The target was Immunity protein 22 from Eubacteriales.

Target sequence: MEEVITISNWFDGPLEGLAYYNGIVCIYERVFDEALDEYIDEYYLTPVTDNEKDEMMSEWREWCNAYSNNDTDSYYKAHLKERAIDRVLINSEFRRTYRKKAKFDGRFEKGFIPVGYYVEWYD

Starting nanobody, numbered sequentially along the chain: QVQLVESGGGLVQAGGSLRLSCTASGYNVRSLDLAWYRQAPGKERELVAAIINRRKKKYADSVKGRFTISRDNTKNTVSLQMDSLKPEDTAVYYCNAVLNLFGGLLKREFWGQGTQVTVSS

This is the structural model for those sequences.
Amino acid sequence: MEEVITISNWFDGPLEGLAYYNGIVCIYERVFDEALDEYIDEYYLTPVTDNEKDEMMSEWREWCNAYSNNDTDSYYKAHLKERAIDRVLINSEFRRTYRKKAKFDGRFEKGFIPVGYYVEWYD
Amino acid sequence: QVQLVESGGGLVQAGGSLRLSCTASGYNVRSLDLAWYRQAPGKERELVAAIINRRKKKYADSVKGRFTISRDNTKNTVSLQMDSLKPEDTAVYYCNAVLNLFGGLLKREFWGQGTQVTVSS
């Protein structure tokens, strides 16, 4: 079981965010099956650079602070043009390094803030 | 600030085709729920087609098989290919975008100004 660090989007389960894979911080991105017209429980994993991780974690802390202060408008205003995860994913399909099945378990607080939320990556 | 600008409307004969385009600025269309709505005179605005939750596509029953919605993340556009047009498709077509993050905890909606599509017999 590896730690889920962020949940940047949600649709009937985690859609994208940051998690550990074999001790490496990766973006997880849920696979969409075109034939089924549905998201499936498989994820592309993209290792991130230290700078990318730091930027995404800074934005995540801003979300947590904005949500806890009931001021989500400040998060929107701070990221008016783009989020770091969107910038990375738009230009980096070639960076998708792994594709794994996932089983998520544990809890997250309101605001989709993981506290003891974990993932098992498998084939 | 997200801004949406539609283009591609016009006059076309029944059975013809048009391609509408909507260019977004101020945010990446990758993170937006995207839709085309239309409004004919004296009628309520109705959903025509949408891309929601990044990838899921929906169509009104009246346009299925004739219209195709698509997104181009590089050009930051959403498009509506309209084939086999009918006079009943005559309306002002509006581009719609919704930023919907964290399961709806952060939600913002944006509209274009609209583009006229007129289908003659």

All structures and binding outcomes described here were computed, and none was measured.

The first trial mutated the binder's Lys56 to Pro. This CDR2 lysine lay against target Phe11 and Phe32, hydrogen-bonded to the Asp37 backbone and formed a salt bridge with Glu38. The mutation was predicted to be deleterious, and the starting design remained the parent, the best design so far. Proline touched target Phe32 and Glu34 but made neither polar interaction, suggesting that this acidic loop suits a long, cationic side chain.

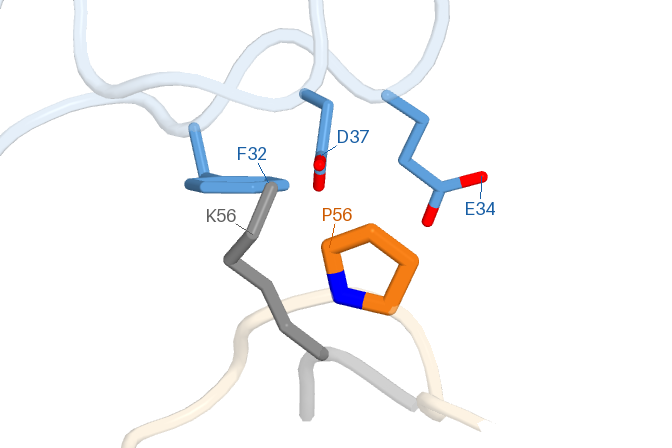
Lys56 to Pro near target Phe32, Glu34 and Asp37, with the old binder overlaid on the new pose (old side chain gray, new orange, target residues blue). Dashes in these pictures mark polar contacts in a single prediction; only those that persist from model to model count as bonds in the text.

Next, Arg54 of CDR2 was changed to Leu. The arginine paired with target Glu16 but also lay near the positive Arg83. Predicted affinity rose, and the variant became the parent. Leucine rested against target Asn9, while binder Phe102 gained a backbone hydrogen bond with Ser8. Relief of charge repulsion may have outweighed the lost salt bridge.

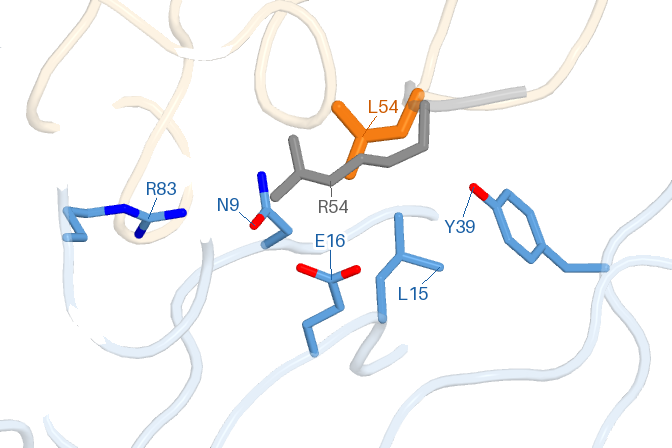
Arg54 to Leu, with target Asn9, Glu16 and Arg83.

The third trial combined Tyr27 to Phe, Ser31 to Gly, Arg55 to Asp and Gly103 to Ser. On the target, Tyr27 had touched Leu80, Ser31 had hydrogen-bonded to Arg83 and Asp86, Arg55 had contacted Phe32, Tyr39 and Glu34, and Gly103 had grazed Phe112. A large predicted loss followed, and the set was discarded. Gly31 lacked the serine's hydrogen bonds, and Asp55 bonded to Tyr39 but lost the Glu34 salt bridge. An added negative charge beside an acidic loop was a plausible cause, though it was not tested alone.

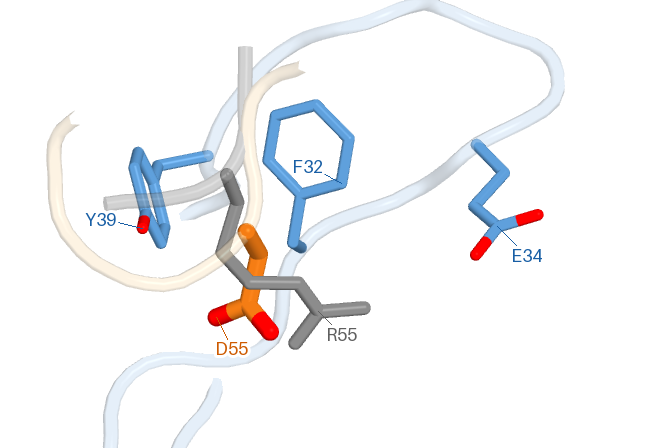
Arg55 to Asp, with target Phe32, Glu34 and Tyr39.

In CDR3, Leu106, which lay against the target's helical Trp63, Tyr75 and Tyr76, was mutated to Val. The change was predicted to be neutral, so the parent stood. Valine still reached Trp63 and Tyr76, and a smaller hydrophobic group apparently sufficed.

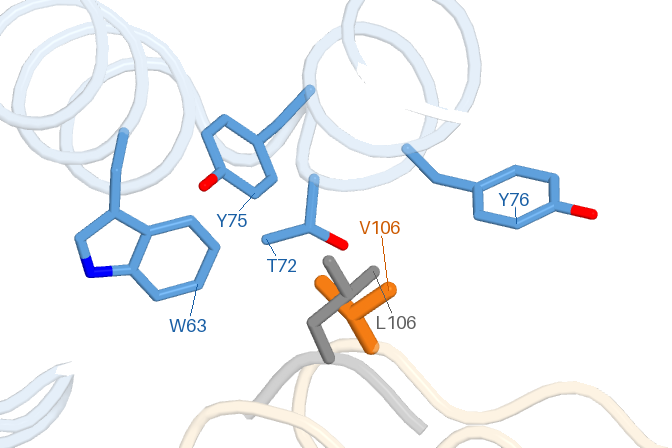
Leu106 to Val, with target Trp63, Tyr75 and Tyr76.

Asn28 to Lys, Asn53 to Trp, Lys56 to Arg and Leu99 to Trp were then tried together. On the target, Asn28 had touched Asp86 and Ile90, Asn53 Phe11 and Tyr39, Lys56 Phe11, Phe32, Asp37 and Glu38, and Leu99 Tyr76. The calculation strongly disfavored this variant, which was dropped. The new residues kept many of those partners, although the backbone bond between binder Phe102 and target Ser8 disappeared. The added bulk may have fitted poorly, but the contacts singled out no mutation.

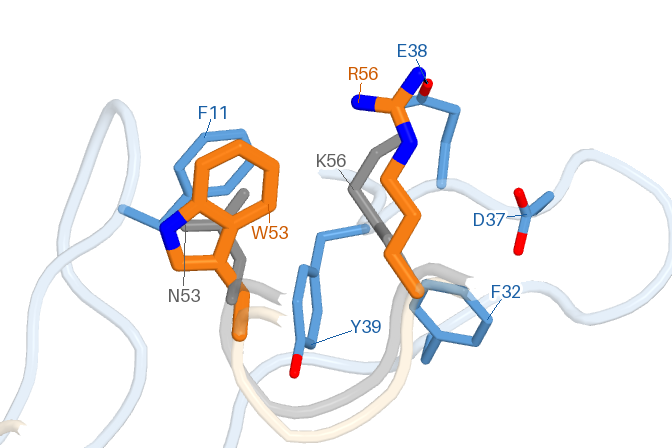
Lys56 to Arg and Asn53 to Trp, with target Phe11, Phe32, Glu38 and Tyr39.

Asn28, lying in CDR1 against target Asp86 and Ile90, was separately changed to His. Predicted affinity held about level, and the parent was kept. Histidine added a hydrogen bond to target Glu82, perhaps offset by the loss of binder Arg30's salt bridge with Asp86.

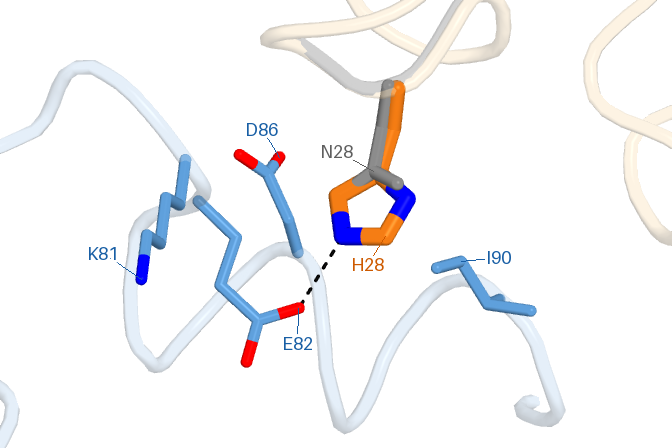
Asn28 to His, with target Glu82, Asp86 and Ile90.

The seventh trial mutated Arg30 to Tyr. This CDR1 arginine formed salt bridges with target Glu16 and Asp86, lay near Arg83 and touched Leu89 and Ile90. The variant was predicted to bind more weakly and was set aside. Tyrosine kept the hydrophobic contacts without the salt bridges, implying that positive charge mattered here.

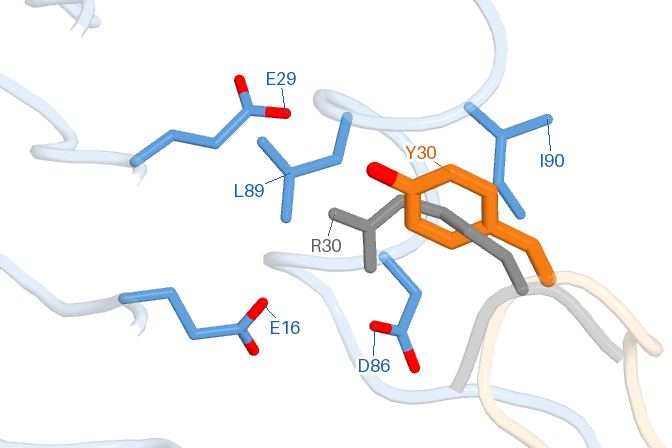
Arg30 to Tyr, with target Glu16, Asp86, Leu89 and Ile90.

Binder Leu54, in contact with target Asn9, was then replaced by Tyr. The result was a predicted loss, and leucine stayed. Tyrosine hydrogen-bonded to Asn9, but binder Lys56 and Phe102 lost their bonds to the backbones of target Asp37 and Ser8. The larger ring may have disturbed the seating of the surrounding loops.

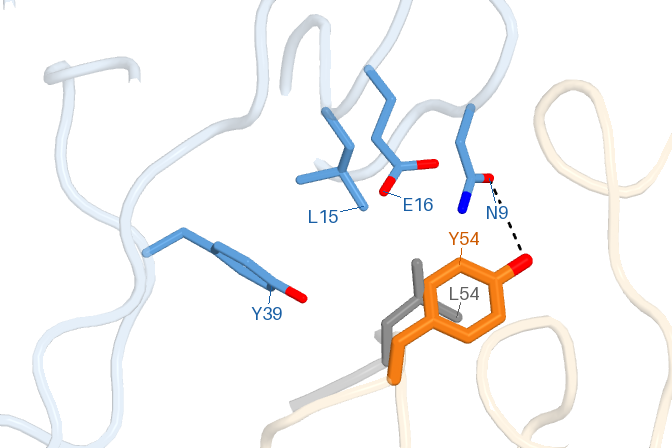
Leu54 to Tyr, with target Asn9, Leu15, Glu16 and Tyr39.

The ninth trial changed Leu101, a CDR3 residue resting on target Arg83, to Pro. This was favored by the calculation and carried forward. Pro101 formed a backbone hydrogen bond with Trp10 on a target strand, while binder Phe102 lost its bond to Ser8. Proline can only accept such a bond, through its carbonyl, and its rigidity may have held the loop in a suitable shape.

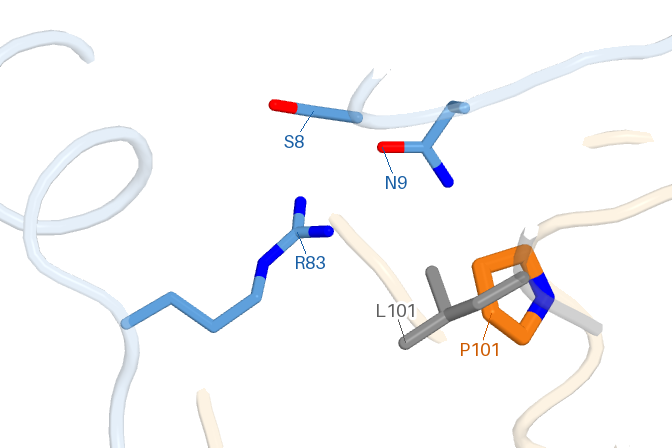
Leu101 to Pro, with target Ser8, Asn9 and Arg83.

Tyr27 to His, Asn100 to Asp, Leu106 to Val and Arg108 to Met were introduced together. On the target, Tyr27 had touched Leu80, Lys81 and Arg83, Leu106 Tyr75 and Tyr76, and Arg108 Tyr76, while Asn100 had no lasting partner. The combination was predicted to be beneficial and became the parent. His27 hydrogen-bonded to the backbone of target Leu80 and Lys81, Val106 also reached His79, and Met108 added Leu80, while Asp100 remained without a steady contact. Better polar and hydrophobic matching along this helix may both have helped, but the credit could not be divided.

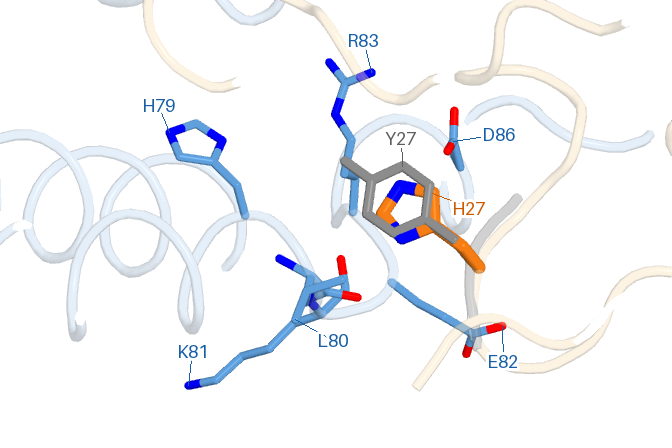
Tyr27 to His, with target Leu80, Lys81 and Arg83.

The new His27, bonded to the target backbone at Leu80 and Lys81 and lying against Leu80 and Arg83, was mutated to Thr. Predicted affinity fell, so histidine was retained. Threonine kept only the bond to Lys81, probably being too short to combine hydrogen bonding with close packing.

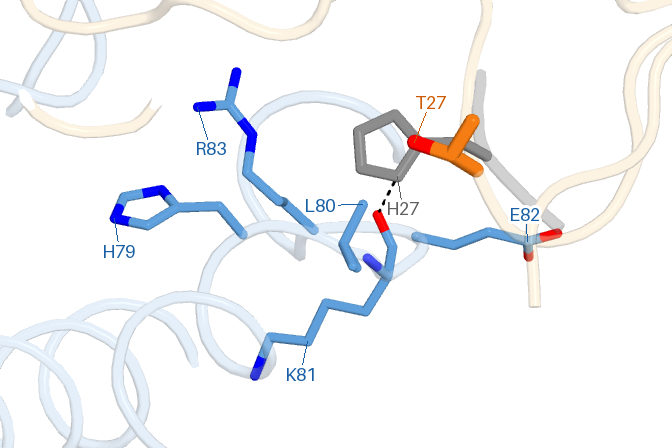
His27 to Thr, with target Leu80, Lys81 and Arg83.

The twelfth trial combined Asn53 to Ser, Lys57 to Tyr, Phe102 to Val and Gly103 to Arg. Phe102 had nestled among target Ile7, Ser8, Asn9, Trp10, Trp63, His79 and Phe112. Asn53 had contacted target Phe11 and Tyr39, while Lys57 and Gly103 had only brushed Asp37 and Trp10, respectively. The set was predicted to be severely deleterious and was rejected. The complex could not be modelled reliably, so new contacts were unknown. Shrinking a pocket residue while enlarging its neighbor might have unseated CDR3, but this remained conjecture.

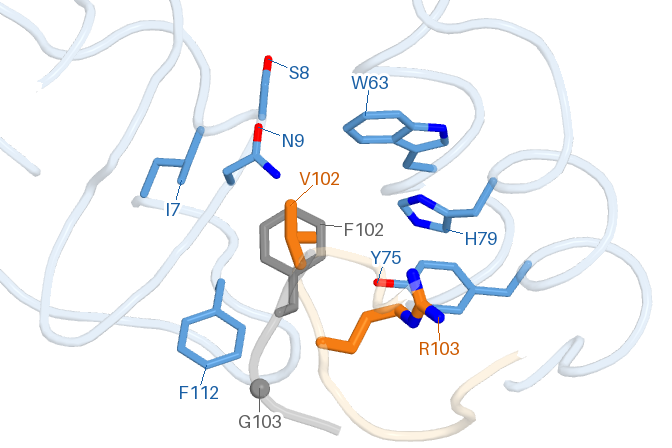
Phe102 to Val and Gly103 to Arg, overlaid on the earlier design's pose, with target Ile7, Trp63, His79 and Phe112.

Binder Phe102, in that same pocket, was then changed to Leu alone. The calculation showed no clear preference, and the parent stood. Leucine retained only target Ile7 and Phe112, suggesting that hydrophobic contact there mattered more than an aromatic ring.

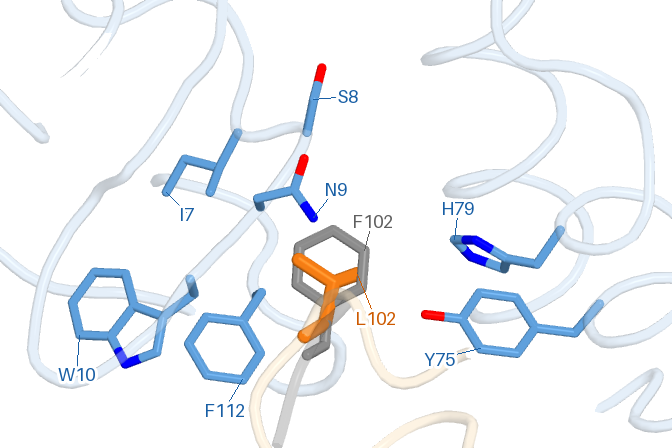
Phe102 to Leu, with target Ile7, Trp10, His79 and Phe112.

Binder Arg30, now forming salt bridges with target Glu16, Glu29 and Asp86, was mutated to Lys. This was predicted to be neutral and was not adopted. Lysine kept the bridges to Glu16 and Asp86, which tyrosine had lost, supporting a preference for positive charge over any particular shape.

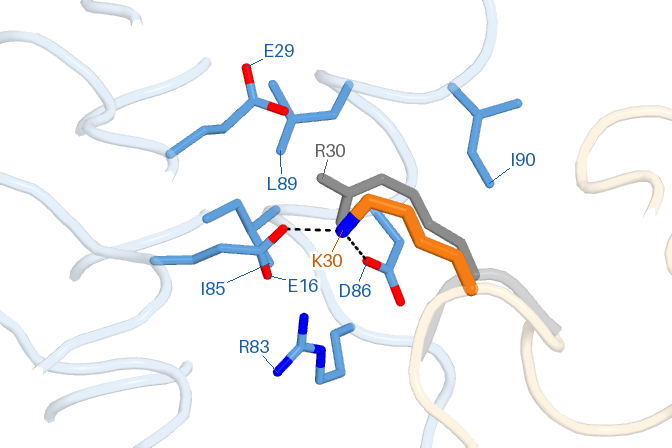
Arg30 to Lys, with target Glu16, Glu29 and Asp86.

Leu99 of CDR3, by now resting on target His79, was changed to Ile. Predicted affinity was essentially unchanged, leaving the parent in place. Isoleucine touched both His79 and Leu80, but binder Phe110 lost its Leu80 contact, so the packing may simply have been redistributed.

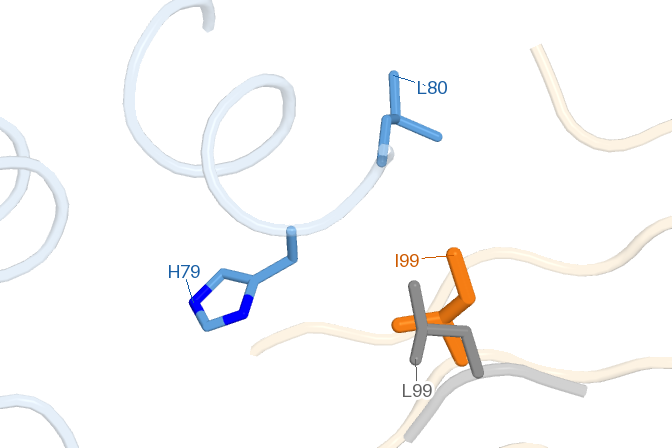
Leu99 to Ile, with target His79 and Leu80.

Another trial joined Ser31 to Pro, Asn53 to Gly, Leu54 to Phe and Leu99 to Trp. On the target, Ser31 had bonded to Arg83 and Asp86, Asn53 had contacted Phe11 and Tyr39, Leu54 had skimmed Asn9, Leu15 and Tyr39, and Leu99 had touched His79. The variant was predicted to bind far more weakly and was discarded. The binder shifted, Pro31 and Trp99 made no lasting contacts, and Gly53 lost Phe11, although Phe54 met Asn9 and Leu15. Crowding by the new rings could have moved the pose, but no cause was isolated.

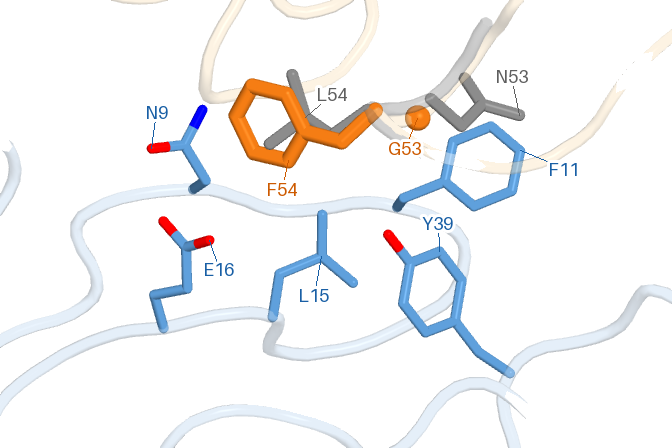
Leu54 to Phe and Asn53 to Gly, with target Asn9, Phe11, Leu15 and Tyr39.

Binder Ser31, hydrogen-bonded to target Arg83 and Asp86, was next mutated singly to Ala. The prediction was neutral, and serine stayed. Alanine made only faint contact with either residue, so those hydrogen bonds apparently contributed little.

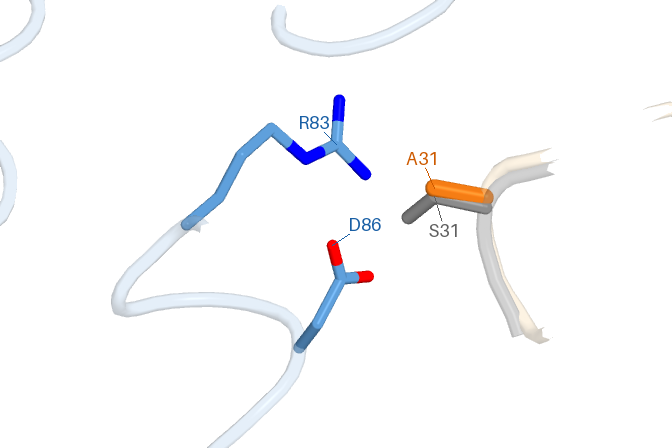
Ser31 to Ala, with target Arg83 and Asp86.

The best design overall came from the tenth trial and carried Tyr27 to His, Arg54 to Leu, Asn100 to Asp, Leu101 to Pro, Leu106 to Val and Arg108 to Met. It was predicted to bind far more tightly than the start, with a confidently modelled interface.

Final sequence: QVQLVESGGGLVQAGGSLRLSCTASGHNVRSLDLAWYRQAPGKERELVAAIINLRKKKYADSVKGRFTISRDNTKNTVSLQMDSLKPEDTAVYYCNAVLDPFGGLVKMEFWGQGTQVTVSS

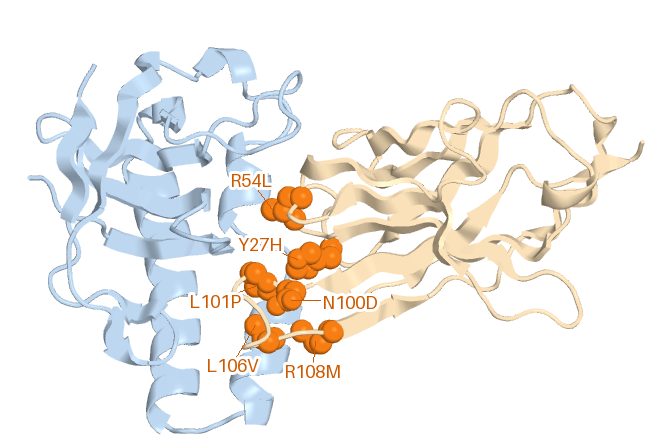
The final complex, with the target pale blue, the binder pale orange and side chains that differ from the start as orange spheres.

For this target, the predictions favored a hydrophobic CDR3 flanked by well-placed polar groups. They preferred proline at binder position 101, bonded to the target's Trp10 backbone, and accepted Phe or Leu at 102 against Ile7 and Phe112. Binder Leu99, Leu105, Val106 and Met108 together covered the target's helical face at Tyr67, Tyr75, Tyr76, His79 and Leu80. In CDR1, the calculations favored histidine at 27, reaching the target's Leu80 and Lys81 backbone, and Arg or Lys at 30, facing Glu16 and Asp86. In CDR2, they favored leucine at 54, while Arg55 and Lys56 met target Glu34 and Glu38.

The predictions disfavored threonine at binder position 27, tyrosine at 30, arginine or tyrosine at 54, and proline at 56. Aspartate at 55, tryptophan at 99 and replacements of Asn53 appeared only in strongly disfavored combinations, so the case against each was weaker.